# Shaping a minibinder against a BrnT family toxin

How can a small helical protein grip a surface where greasy side chains sit among charges? On this bacterial BrnT family toxin, L14 and W21 lie near H11 and H19, basic R15 and K58, and acidic E7, E22 and E25. Covering the nonpolar patches risks stranding polar groups without partners.

Target sequence: MEFDWDEGNRHKNLRHGVHDWEIEEAFGGDSSTRPAASHSRFEEERFVIFGRARTSGKYLRIVYTVREIGGHRFIRPISAVEMRQREKRRYRRRQ

Starting binder, 89 residues: SDRARAGRELLAVQRRLLRYSPRVIELSRESRRAIAALERDPRAARRRILDVIEDTLVAARAAGVPLAVFRDANRQFDLIIPVFLDDDE

Backbone model:
């Protein structure tokens, strides 16, 4: 799984207590993928994933887009926060 | 000061990771430069410090450090990151 990181999104989520490497773990690890519709129509379509950063133990809700570069698809994270308690309980029930 | 202490903690965490990844040597040099720049150019220096913290964790993961070592480093970095965040960004 390949990610699109640049100066526009790198380390942006540290203000939310979320590391970029935790975002990557949430996609590839013990994730429960439930894509949701994007909130923005003036740019790229956006998706939401609920996943766990296994190494730190954080439960994350991540907004991302998919970029196509040279015929390959890359995940571009936009924002990430820890799940609220209600979201975390819902996520855990489906595991 | 809180920033001086956090700077020392940053370097201490990196020191514990040096044996696992030579890339952390370069990151530690960059950290010292950024810490030294905090008075003259605080916004740029804080930004560089946050970048170096993340790059250190990435390098440690790529080097395959033991899980306990990584978790301890991450926990220590999580304690110092807020010192370098700024609400006036």

All structures and outcomes here, including any effect on binding, are computed predictions rather than measurements. Each trial changes the running best, initially the starting binder.

## Helix 3 and its surroundings

Problem 1. Binder R47 has no steady target contact, while E54 packs against target H11, L14 and H19 and hydrogen-bonds to H19. What does R47K+E54H do?

Solution. It ranks better and becomes the running best. K47 forms a salt bridge with target E7, and H54 packs only against H11. The new charge pair may outweigh the lost contacts, but neither change is tested alone.

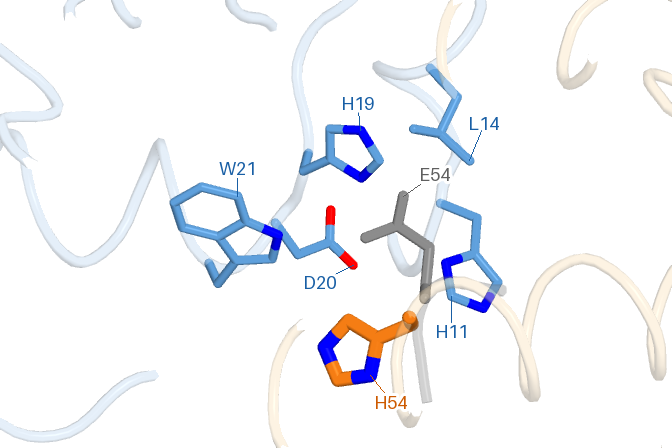
E54H beside target H11, L14 and H19, with the old side chain gray, the new one orange and target residues blue. Each close-up shows one of several predicted models, with close polar atoms joined by dashes; the text follows the consensus of the predictions, so the two can differ.

Problem 2. Binder L18 and V52 make no lasting target contact; R61 rests on target W21 and pairs with E25. How does L18R+V52I+R61K fare?

Solution. The variant ranks better, and all three changes are kept. K61 preserves both contacts, R18 and I52 gain none, and binder L50 loses its packing against target L14. These contacts do not explain the gain.

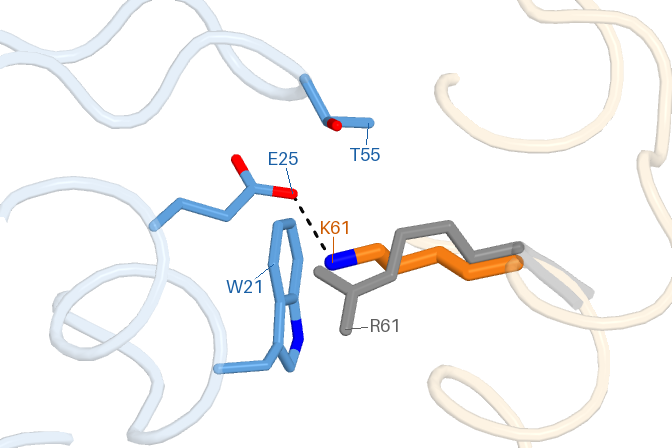
R61K with target W21, E25 and T55.

## The nonpolar patches and nearby charges

Problem 3. Binder L50 packs against target H11, F70 against W21 and T55, and I81 against L14. What follows from L50A+F70L+I81E?

Solution. It ranks far worse, with no reliable placement on the target, and is dropped. Two side chains shrink and a charge arrives beside a target leucine; any of these could weaken the packing.

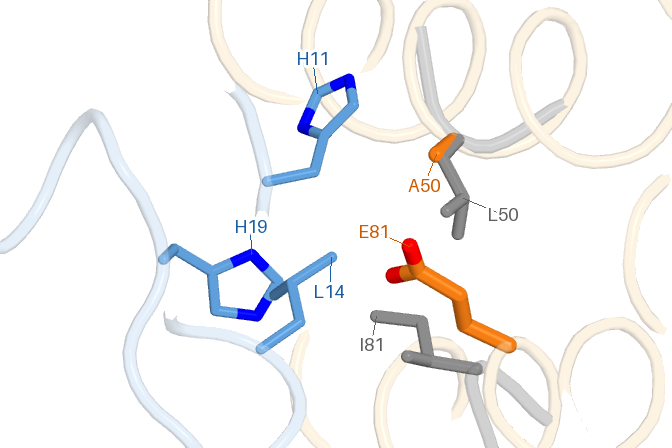
I81E and L50A, laid onto the earlier pose, near target H11, L14 and H19.

Problem 4. Binder N74 hydrogen-bonds to target H19. How does N74R compare?

Solution. Far worse, so asparagine stays. R74 bonds to the backbone of target G17, packs on W21 and pairs with E22, but lies near positive K58. The bond from position 74 to H19 disappears, as does binder K61's packing on W21. Repulsion and those losses probably outweigh the additions.

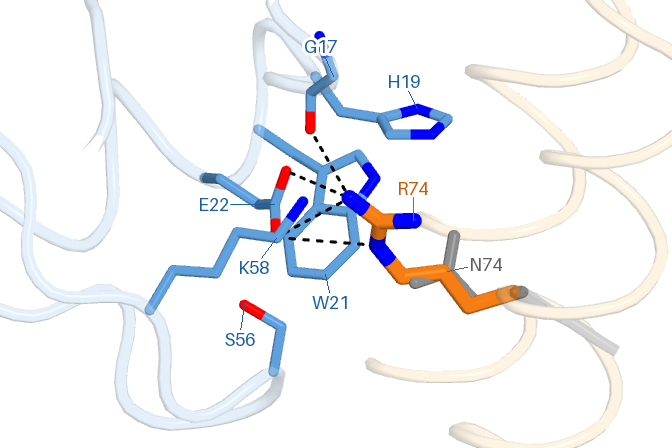
N74R among target G17, H19, W21, E22 and K58.

Problem 5. Binder K61 lies against target W21 and forms a salt bridge with E25. What happens with K61E?

Solution. The design ranks far worse and is set aside. No dependable binding arrangement emerges, plausibly because a negative charge now faces target E25, where arginine and lysine both supply a positive one.

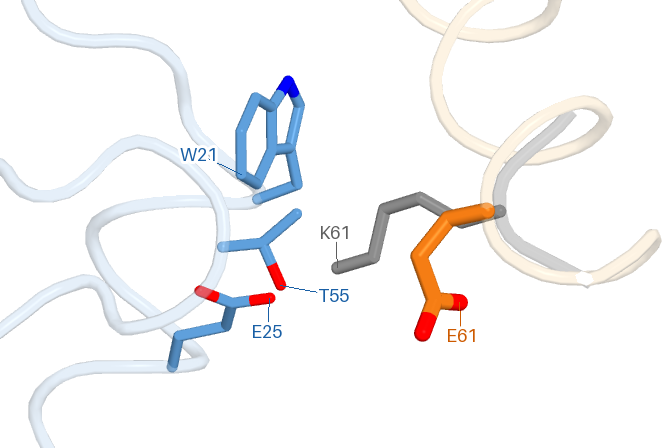
K61E with target W21, E25 and T55.

Problem 6. Binder F70 contacts target W21 and T55, and N74 bonds to H19. Where does F70Y+N74A rank?

Solution. Far worse than the running best, which stands. The model cannot dock it with confidence. Alanine has no side-chain hydrogen bond to offer, and tyrosine's hydroxyl may fit poorly, but their effects cannot be separated.

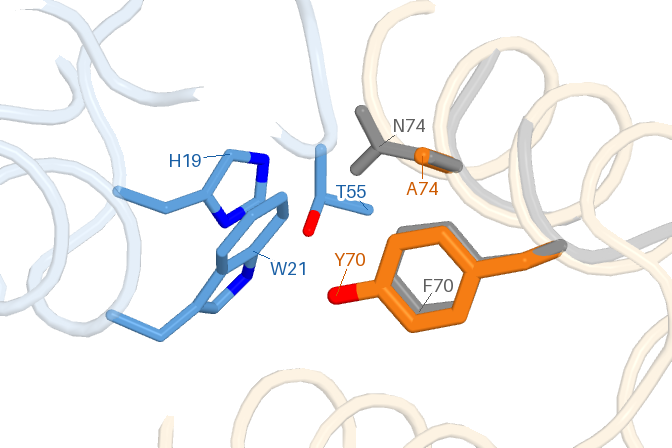
F70Y and N74A, overlaid on the earlier pose, near target H19, W21 and T55.

Problem 7. Binder L50 packs on target H11, L67 only grazes T55, and R71 bonds to T55's backbone. What does L50V+L67G+R71Y bring?

Solution. It ranks far worse, has no trustworthy pose and is discarded. Valine's shorter reach, glycine's tendency to loosen helices and the loss of arginine's bond are all possible causes.

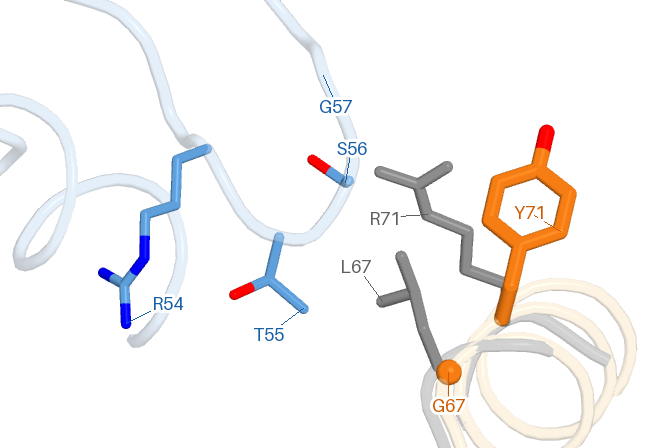
R71Y and L67G, placed on the earlier pose, beside target R54, T55, S56 and G57.

## Helix 1

Problem 8. Binder R19 has no persistent contact with the target. What is the effect of R19P?

Solution. The design ranks better and becomes the running best. P19 makes no steady contact either, so contacts offer no explanation. Proline often bends or ends a helix, and might alter the binder's own shape.

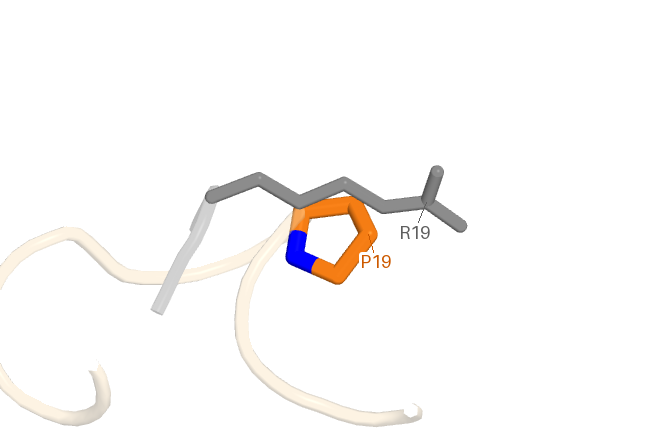
R19P, with no target residue close enough to draw.

## Helices 3 and 4 and the adjoining loop

Problem 9. Binder D51 hydrogen-bonds to target H11 and L57 packs on W21. K61 now touches both W21 and T55 while pairing with E25. How does D51L+L57W+K61N perform?

Solution. It ranks far worse and is not kept. Its position on the target is uncertain. Losing a side-chain hydrogen bond, crowding target W21 or removing the salt bridge could each be responsible.

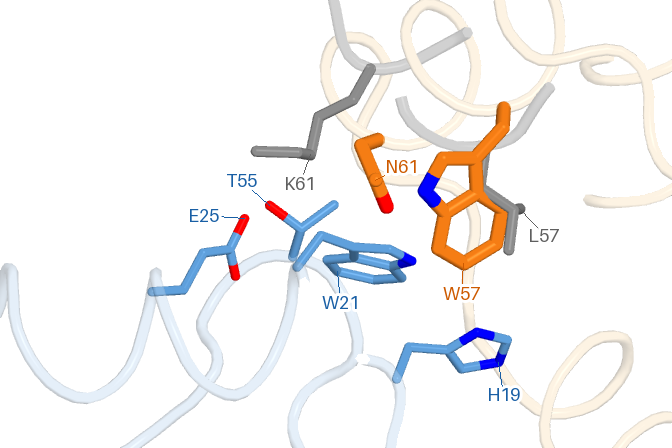
L57W and K61N, laid onto the earlier pose, near target W21, E25 and T55.

Problem 10. Binder L50 leans on target H11, and L85, in the loop, on L14 and R15. What comes of L50T+L85I?

Solution. The pair ranks far worse and is dropped, with no convincing complex predicted. Both replacements branch closer to the backbone than leucine and may miss the surfaces it reaches.

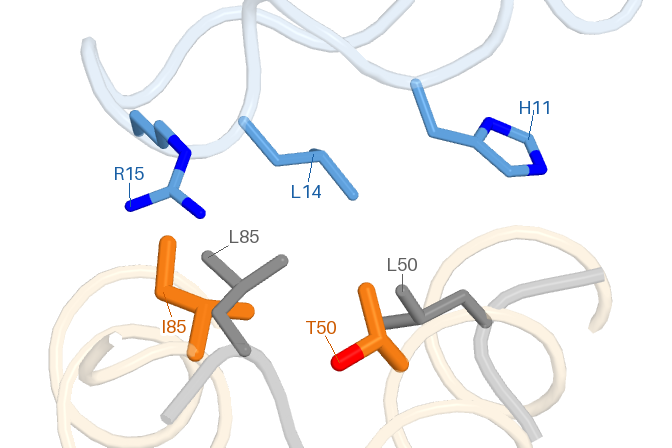
L85I and L50T with target H11, L14 and R15.

Problem 11. Binder L50 touches target H11; K61 meets W21, T55 and E25; N74 bonds to H19. What about L50Q+K61L+N74E?

Solution. Ranking far worse, it leaves the running best in place. No reliable pose is found. Leucine cannot pair with target E25, glutamate may repel E22, and glutamine makes position 50 polar, so the cause is unresolved.

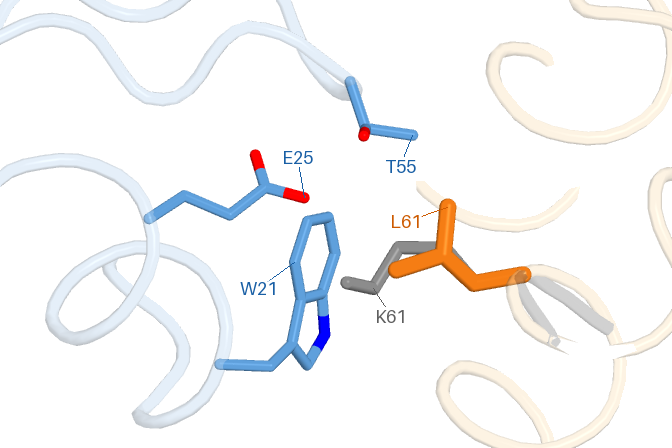
K61L, overlaid on the earlier pose, with target W21, E25 and T55.

Problem 12. Binder R71 now bonds to the backbone of target R54 and T55 and packs on S56, while sitting near positive R52. How does R71V rank?

Solution. Far worse, and it is rejected. The placement becomes unreliable. Valine removes the like charge, but a wholly nonpolar side chain may suit this polar edge poorly.

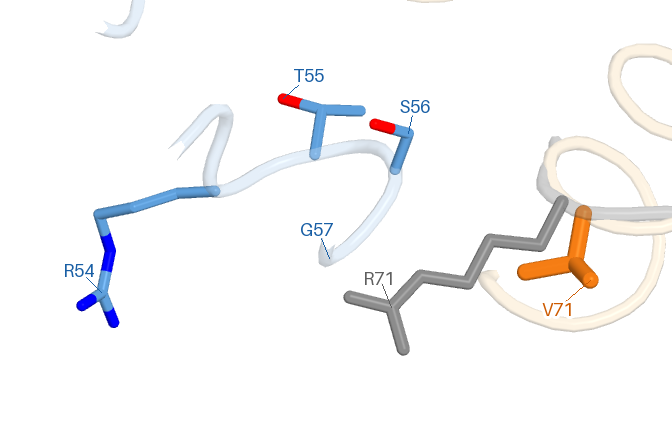
R71V, placed on the earlier pose, beside target R54, T55 and S56.

Problem 13. Binder L50 packs against target H11. What does L50G do?

Solution. It ranks far worse, lacks a dependable pose and is abandoned. This lone change suggests that leucine matters here, for covering target H11, supporting helix 3, or both.

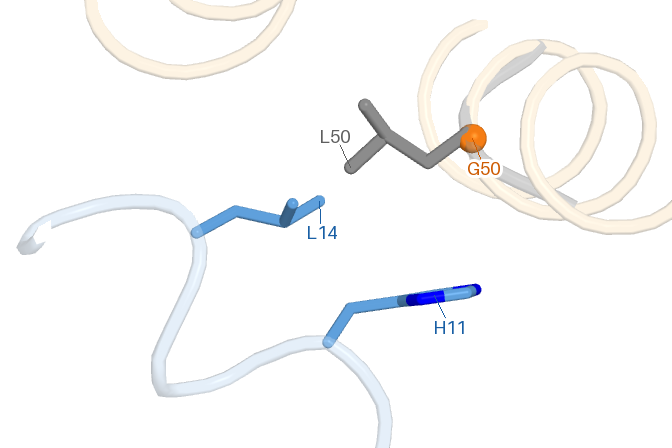
L50G, laid onto the earlier pose, near target H11 and L14.

Problem 14. Binder I81 and L85 both pack on target L14, and L85 also touches R15. How does I81M+L85K fare?

Solution. The variant ranks far worse and is not carried forward. Its docking is uncertain. Lysine may repel target R15, and flexible methionine may cover L14 less snugly.

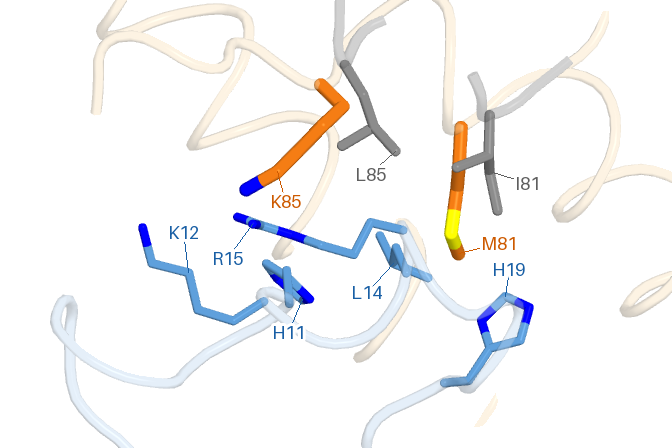
L85K and I81M near target H11, L14 and R15.

Problem 15. Binder R71 contacts target R54, T55 and S56 near positive R52, and N74 bonds to H19. What results from R71T+N74Q?

Solution. It ranks better, and both changes are kept. T71 has no steady target contact, and binder D78 loses its salt bridge with target K58. Q74, however, packs on target H19 and W21 and hydrogen-bonds to W21 and E22. A longer, neutral amide may bridge these residues without the repulsion R74 meets, though T71 could also contribute. Arginine at 71 is evidently dispensable in this combination.

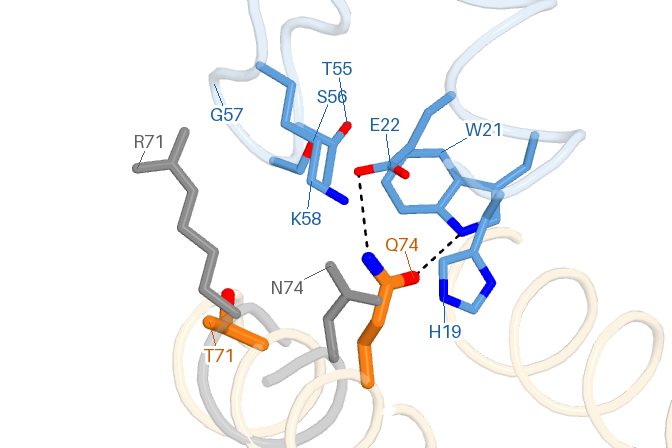
N74Q and R71T with target H19, W21, E22 and T55.

Problem 16. Binder L50 packs on target H11, and L85 now on L14 alone. What does L50R+L85I yield?

Solution. It ranks far worse, so the running best stands. No credible pose emerges. Arginine's charge or isoleucine's shape could disturb the packing; L85I is never tested alone.

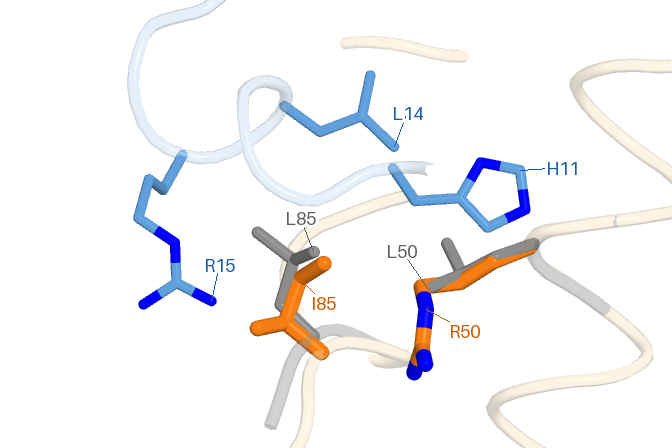
L85I and L50R, overlaid on the earlier pose, near target H11, L14 and R15.

## The whole interface

The overall best comes from trial 15 and carries L18R+R19P+R47K+V52I+E54H+R61K+R71T+N74Q. It ranks far better than the start, and its interface is predicted with confidence.

Final sequence: SDRARAGRELLAVQRRLRPYSPRVIELSRESRRAIAALERDPRAARKRILDIIHDTLVAAKAAGVPLAVFTDAQRQFDLIIPVFLDDDE

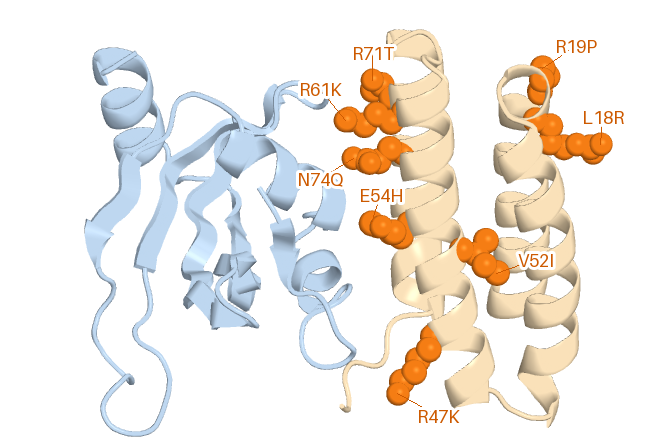
The final complex, target pale blue and binder pale orange, with side chains that differ from the start as orange spheres.

The predictions favor covering target H11 with binder L50 and H54, with D51 supplying hydrogen bonds. Every variant replacing L50 ranks far worse, although only glycine is tested alone. Target L14 takes nonpolar binder I81 and L85, and target W21 takes L57 and aromatic F70; the evidence for these side chains comes from contacts and combined changes.

Among the polar positions, the predictions favor a long, positive side chain at binder 61 facing target E25, and a neutral amide at 74 beside target H19, W21 and E22, best seen as Q74 together with T71. Binder D78 adds a hydrogen bond to target H19. They argue against an acid at binder 61, arginine at 74, valine at 71 and glycine at 50, and, less conclusively, against charges beside target L14.